Mutations in a nanobody designed against a Bradyrhizobium AMP-binding protein

The starting design was a 123-residue nanobody modelled against one face of an AMP-binding protein from an unclassified Bradyrhizobium. All structures and binding effects described here were computed, and none was measured.

Target sequence: MSEKHNPYDVGLDKCPANFLPLTPLSFLSRTAAVYPDLTSTIYGDRSFTWAQVHERCKRFASYLRWHGVGAGDTVAAMLPNVPAMNELHFSVPMVGAALNALNVRLDPPSIAFQLDHGGAKIILVDPEFAGVITDALAQMTGPKPFVIDVDDAAFKGGKRIGEI

Starting nanobody: QVQLVESGGGLVQAGGSLRLSCAASGRTDDIAFEGWFRQAPGKERESVAAIIPDFGYKHYADSVKGRFTISRDNSKNTVYLQMNSLKPEDTAVYYCAAYVPEDEDSPDLTDYWGQGTQVTVSS

The two are predicted to dock like this:
């Protein structure tokens, strides 16, 4: 009696649609095509449909590619739980790179170590972490990553790296 | 398919300010990102700042960080470069550029450029 064909379990088994491997890219592309107007993300008073998320991810991927980011490269991020953080999980693989989502509680020496040893080519920084990232960059011994500031709508007056 | 027109250049004393504008027209919904570039006499063109539409993602060259601010008015399809604390080494022709994917999901980009606007910073 090793049979697994319980009538109530049939819907729990894999079906043909569930057997197809999903990547971040195939998931996003297919979901945006099938449910373009369905809400994907709600953040504060902003919402984004799957079509909007797909376009946002493609635009950022184009920007990463323009910087020469591709296979073998690492993109680091020190962001709070904002739409940009989730979207990087799609955008970075779109160009063939790996995402290093830094723990937001790391101290400057730990961040510097991870950026040096991970070989990050780019780092995305929320204004909340501008100070700790500035200190970490000063402690790096290898090539410094290219810094991209993320201008979060919830930002209320901290300084971004490179702005007054 | 995309046309860019810069304005706002001119002559200013060191420490002064200028605001450059880049109005985009045509198929502006296709733009993936926009940027400001500059070219000083005898030098290669260099990136100054970049912005991605509908996002807060911005980048600045190290030489202008803290002095220049890029922004976009989506309703006017216009990108701005606010330049403060200008230095003589900022003297250059400033160009606006827009980058459009060659087709959906393509990593290849077609670039569109404005005519350039001269910024001269006197000592």
């Amino acid at each position: 009696m090793s049979e697994k064909h319980n009538p109530y379990d049939v819907g729990l088994d894999k079906c043909p649609a569930n057997f197809l491997p999903l990547t971040p890219l195939s998931f996003l592309s297919r979901t945006a095509a099938v449910y373009p107007d369905l809400t994907s993300t709600i953040y504060g008073d902003r919402s984004f449909t799957w079509a909007q998320v797909h376009e946002r991810c493609k635009r950022f991927a184009s920007y990463l590619r323009w910087h020469g980011v591709g296979a073998g490269d690492t993109v680091a991020a020190m962001l709070p739980n904002v739409p940009a953080m989730n979207e990087l999980h799609f955008s970075v693989p779109m160009v063939g790179a790996a995402l290093n989502a830094l723990n937001v509680r790391l101290d400057p020496p730990s961040i510097a170590f991870q950026l040096d040893h991970g070989g990050a080519k780019i780092i995305l920084v929320d204004p909340e972490f501008a100070g700790v990232i500035t200190d970490a960059l000063a402690q790096m011994t290898g090539p410094k990553p290219f810094v991209i500031d993320v201008d979060d709508a919830a930002f209320k007056g901290g300084k971004r790296i490179g702005e007054i | 398919q995309v046309q860019l027109v810069e304005s706002g250049g001119g002559l200013v004393q060191a420490g002064g300010s200028l605001r450059l504008s880049c109005a985009a027209s045509g198929r502006t919904d296709d733009i993936a990102f926009e940027g400001w570039f500059r070219q000083a006499p005898g030098k290669e063109r260099e990136s100054v700042a970049a912005i991605i539409p509908d996002f807060g993602y911005k980048h600045y060259a190290d030489s202008v960080k803290g002095r220049f601010t890029i922004s976009r008015d989506n309703s006017k399809n216009t990108v701005y470069l606010q330049m403060n604390s200008l230095k003589p080494e900022d003297t250059a022709v400033y160009y606006c550029a827009a980058y459009v994917p060659e087709d959906e999901d393509s990593p290849d980009l077609t670039d569109y450029w404005g005519q350039g606007t001269q910024v001269t910073v006197s000592s």

Numbering is sequential along each chain and follows no antibody scheme. The nanobody straddled the target helix bearing Arg56, Lys58, Arg59, Phe60, Ser62, Tyr63 and Trp66, with CDR1 against its middle and CDR3 reaching Lys58 and Trp66. CDR2 covered Phe60 and formed backbone hydrogen bonds with target Asp149 and Asp151. Each round mutated the parent sequence, meaning the best design up to that point.

1. F33L underperformed the parent sequence in silico. In CDR1, Phe33 had spanned target Ser62, Tyr63 and Trp66, whereas leucine reached only Tyr63. A broad, flat ring probably suited this aromatic patch better.

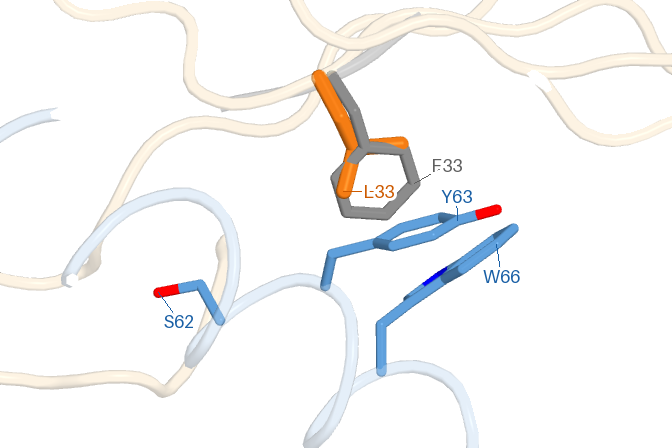
F33L beside target Ser62, Tyr63 and Trp66, with the old side chain gray, the new one orange and target residues blue. The close-ups each come from a single predicted structure, whose polar contacts are dashed; the description keeps to bonds found in a majority of the models.

2. Y99P gave a poorer predicted binder. Tyr99 of CDR3 had rested against target Trp66, which proline only grazed. The nanobody shifted, and its Gly56 lost the backbone hydrogen bond to target Asp151, suggesting that this loop did not readily accommodate proline.

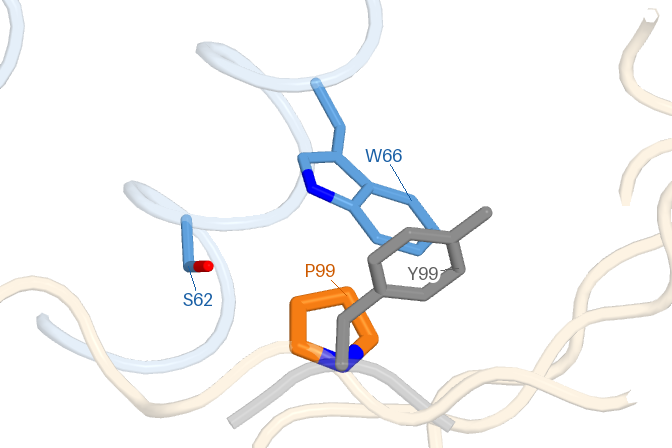
Y99P with target Ser62 and Trp66.

3. A32V+D54L+P101W scored above the parent sequence and replaced it. In CDR3, Pro101 had scarcely met the target, but tryptophan lay against Tyr8, Glu55, Lys58 and Arg59 and hydrogen-bonded to Tyr8. Val32 of CDR1 made firmer contact with target Arg59 than alanine had. Leu54 of CDR2 gave up a salt bridge to that arginine while keeping the backbone hydrogen bond to target Arg56. Added nonpolar surface plausibly helped, although this round could not apportion the credit.

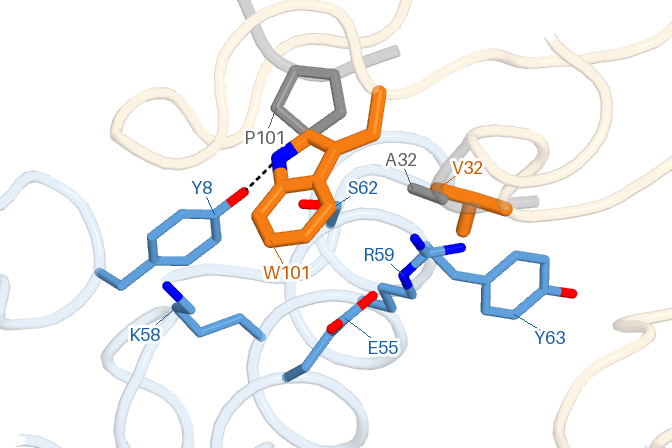
P101W and A32V with target Tyr8, Glu55, Lys58, Arg59, Ser62 and Tyr63.

4. L109Y was predicted to destabilize the complex. This CDR3 side chain moved from target Ser62 to Trp66, and the pose changed. Nanobody Pro107 lost its backbone hydrogen bond to Ser62, and nanobody Glu104 approached the like-charged target Glu55. The rearrangement may have cost more than the aromatic contact supplied.

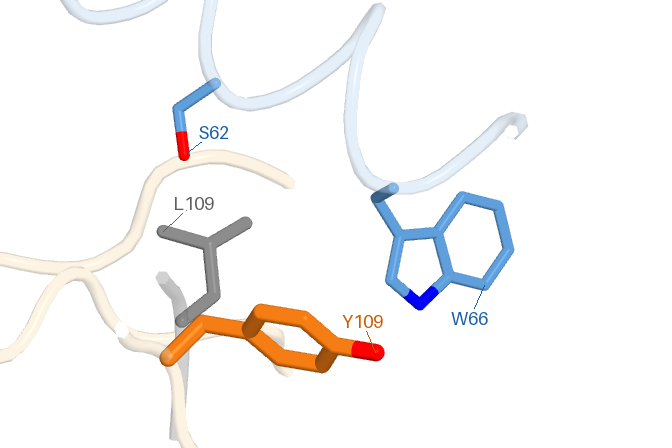
L109Y with target Ser62 and Trp66.

5. I31F+Y57R+Y99S scored far below the parent sequence. No reliable pose emerged. Previously, the backbone of nanobody Ile31 had bonded to target Arg59, Tyr99 had met target Trp66, and Tyr57 had occupied a hydrophobic pocket of target Phe60, Ala84, Leu124, Ile148 and Val150. Placing a charge in that pocket was a likely cause, though it was not tested alone.

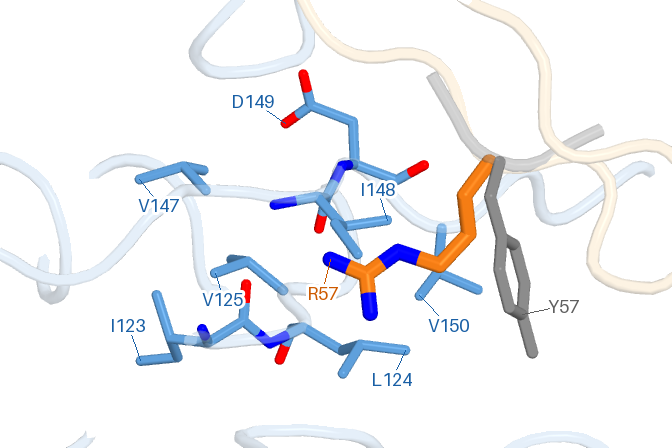
Y57R laid onto the earlier design's pose, near target Leu124, Ile148 and Val150.

6. D29S+P107E+L109F scored level with the parent sequence, which was retained. Ser29 of CDR1 lost aspartate's backbone hydrogen bond to target Arg59. In CDR3, Glu107 traded proline's contacts with target Pro7, Tyr8 and Ser62 for a salt bridge to Arg65, while Phe109 added contact with target Trp66. Gains and losses may have cancelled.

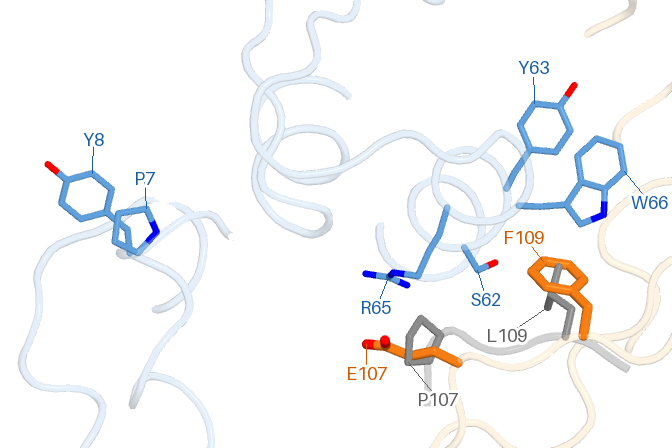
P107E and L109F with target Pro7, Tyr8, Ser62, Arg65 and Trp66.

7. Y99P outperformed the parent sequence in silico and was carried forward. Unlike in round 2, proline kept the contact with target Trp66, which also gained a hydrogen bond from nanobody Asp111. Nanobody Val32 moved from target Arg59 to Tyr63. The two backgrounds differed only by the round 3 mutations, so Trp101 may have held CDR3 in a position that suited proline.

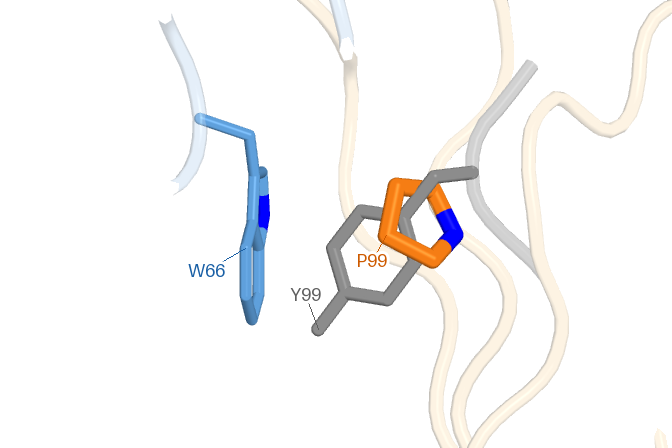
Y99P with target Trp66.

8. P107L left predicted binding essentially unchanged and was not kept. Leucine preserved proline's contacts with target Ser62 and Arg65 and extended to Ala61 and Met94. Perhaps offsetting this, nanobody Asp30 lost a salt bridge to target Arg59, and Val32 parted from target Tyr63.

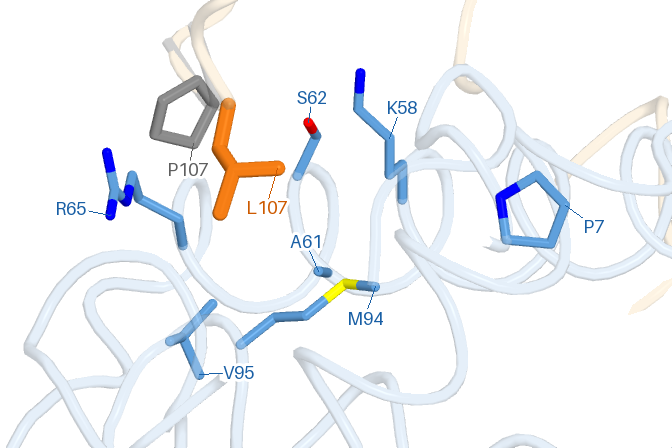
P107L with target Ala61, Ser62, Arg65 and Met94.

9. F55Y was inferior by the score. Like phenylalanine, this CDR2 tyrosine lay against target Arg56 and Phe60, and it added contact with Ala84 and a hydrogen bond to Glu87. Nanobody Asp108 lost a salt bridge to target Arg65. The hydroxyl may not have repaid the cost of shedding water in a partly nonpolar site.

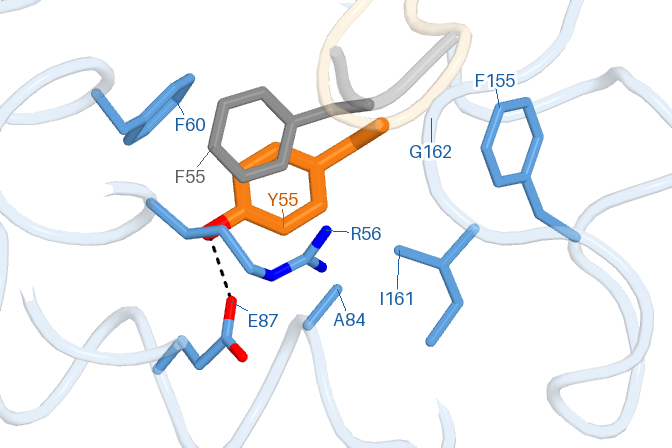
F55Y with target Arg56, Phe60, Ala84 and Glu87.

10. L54Y+D105K+P107I scored about the same as the parent sequence and was set aside. Tyr54 largely lost leucine's hold on target Arg56, and Lys105 only brushed target Lys58, where aspartate had lacked a stable partner. Ile107 added contacts with target Lys58 and Ala61. The pose shifted, apparently exchanging contacts without net benefit.

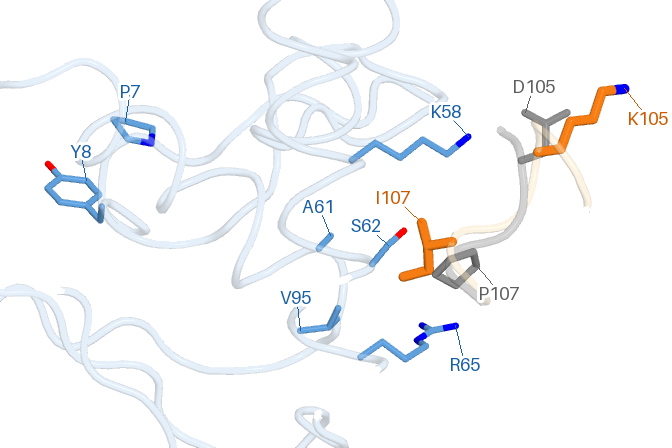
P107I and D105K with target Lys58, Ala61, Ser62 and Arg65.

11. W101F underperformed in silico. Tryptophan had stretched across target Glu55, Lys58 and Arg59, whereas phenylalanine met only Arg59 and Ser62. The nanobody moved, and its Pro107 lost the backbone hydrogen bond to Ser62. The larger indole probably covered the aliphatic stems of these charged residues more fully.

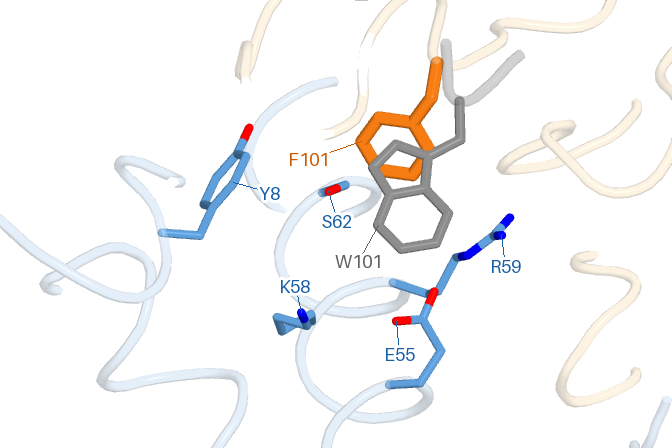
W101F with target Glu55, Lys58, Arg59 and Ser62.

12. D105N made no appreciable difference to the score, so the parent sequence stood. Neither side chain held a lasting target contact, consistent with this CDR3 charge contributing little.

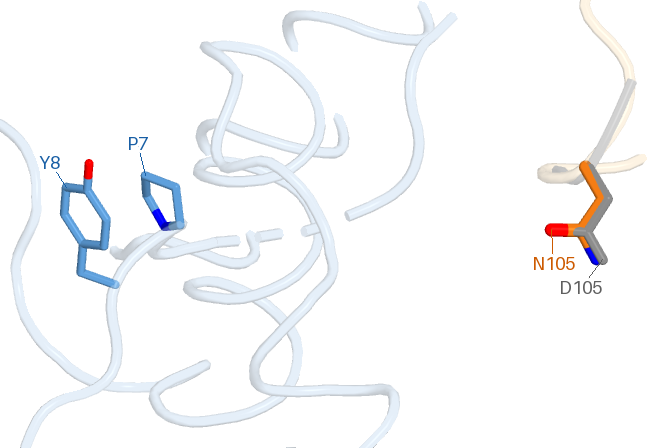
D105N near target Pro7 and Tyr8.

13. F55L was predicted to stabilize the complex and became the parent sequence. Leucine kept the contacts with target Arg56 and Phe60 and added Arg59. Nanobody Ile52 also reached Arg59, Val32 met target Ser62, and Trp101 hydrogen-bonded to that serine. The smaller side chain seemingly let the loops settle against the helix, outweighing the loss of polar bonds from nanobody Asp30 and Leu54.

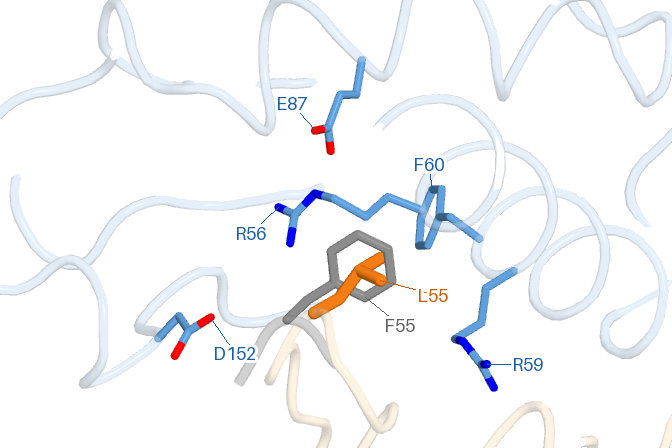
F55L with target Arg56, Arg59 and Phe60.

14. V32A produced a much poorer predicted binder. Valine had nestled against target Ser62 and Tyr63, while alanine merely skimmed Arg59. Nanobody Ile52 and Trp101 also lost contact with target Arg59 and Glu55, respectively. This reversion suggested that valine's branched side chain both filled space and supported its neighbours.

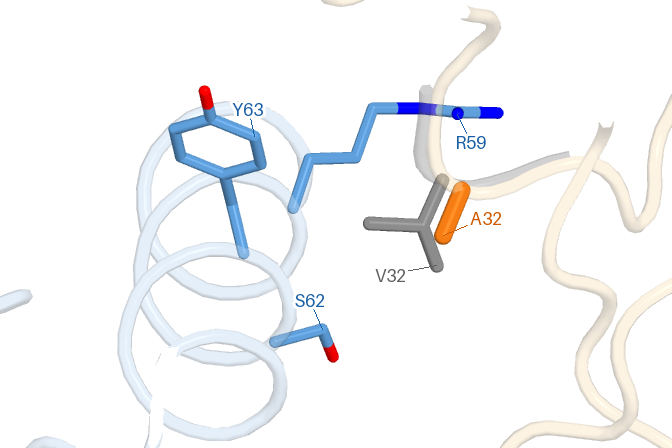
V32A with target Arg59, Ser62 and Tyr63.

15. F33M was far inferior by the score. Methionine touched target Tyr63 and Trp66 just as phenylalanine had, so the contacts alone did not explain the drop. The pose shifted, however, and together with round 1 this hinted that a rigid ring helped seat the nanobody.

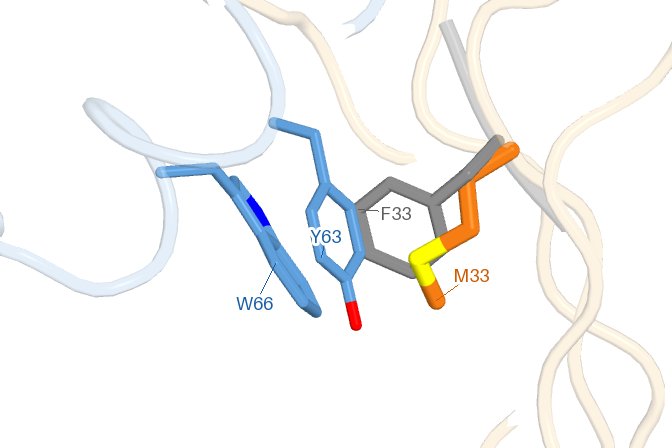
F33M with target Tyr63 and Trp66.

16. P53W scored on a par with the parent sequence and was not adopted. Proline at this CDR2 position had only marginal contact with target Arg59, and tryptophan hydrogen-bonded to it through the backbone. Framework Phe37 lost contact with target Trp66, and the indole itself appeared to add little.

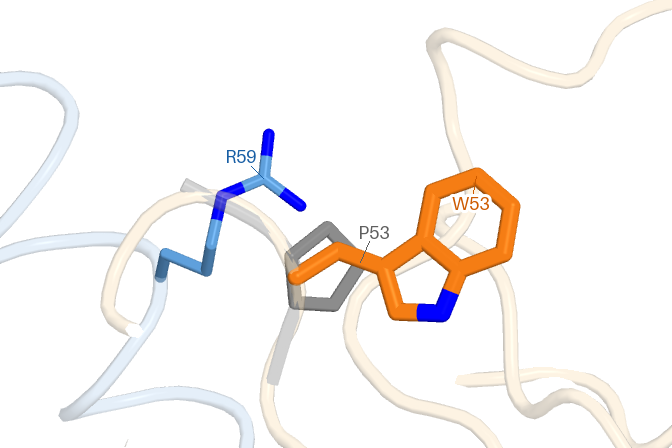
P53W with target Arg59.

17. I52V+P53W+L109P was predicted to destabilize the complex severely. Ile52 had bridged target Arg59, Phe60 and Tyr63, but valine retained only Tyr63. Trp53 found no stable partner, Pro109 nearly lost leucine's contact with target Trp66, and the shifted pose drew nanobody Trp101 away from target Glu55 and Arg59. Since P53W alone had been neutral, the other mutations or their combination with it were probably responsible.

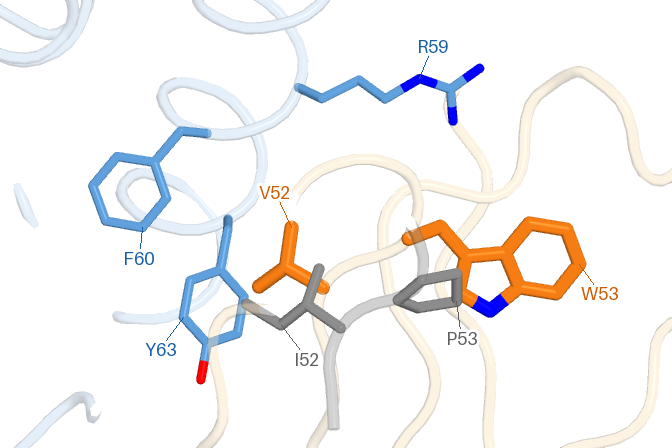
I52V and P53W with target Arg59, Phe60 and Tyr63.

18. E102K neither raised nor lowered the score appreciably and was not kept. This CDR3 position made no persistent target contact with either charge, which probably explained its tolerance.

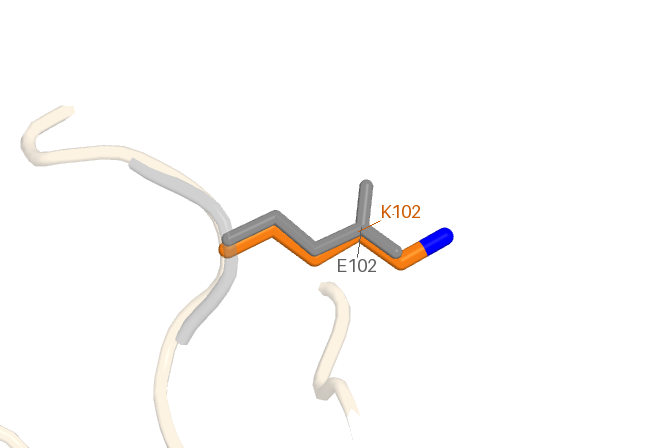
E102K, with no target residue close enough to be drawn.

The best design was that of round 13, carrying A32V+D54L+F55L+Y99P+P101W. It was a far better predicted binder than the start, and its interface was modelled with confidence.

Final nanobody: QVQLVESGGGLVQAGGSLRLSCAASGRTDDIVFEGWFRQAPGKERESVAAIIPLLGYKHYADSVKGRFTISRDNSKNTVYLQMNSLKPEDTAVYYCAAPVWEDEDSPDLTDYWGQGTQVTVSS

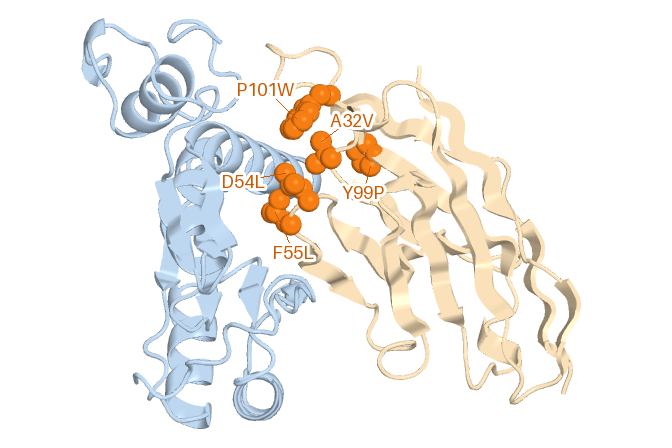
The whole final complex, with the target pale blue, the nanobody pale orange and side chains that differ from the start as orange spheres.

Overall, the predictions favored close nonpolar coverage of the target helix, including the stems of its charged residues. On the nanobody, this meant branched Val32 against target Ser62 and Tyr63, aromatic Phe33 against Tyr63 and Trp66, compact Leu55 against Arg56, Arg59 and Phe60, and a large Trp101 across Glu55, Lys58 and Arg59. Pro99 was favored beside target Trp66 only after the round 3 mutations. Nanobody Ile52, Tyr57 and Leu109 also appeared worth preserving, although the first two were changed only alongside other mutations.

The predictions disfavored shrinking nanobody residues 32 or 101, removing the ring at 33, and placing tyrosine at 55 or 109. They probably also disfavored a charge in the pocket around Tyr57. Nanobody positions 53, 102, 105 and 107 tolerated substitution without gain, and an added hydrogen bond or salt bridge did not reliably improve predicted binding.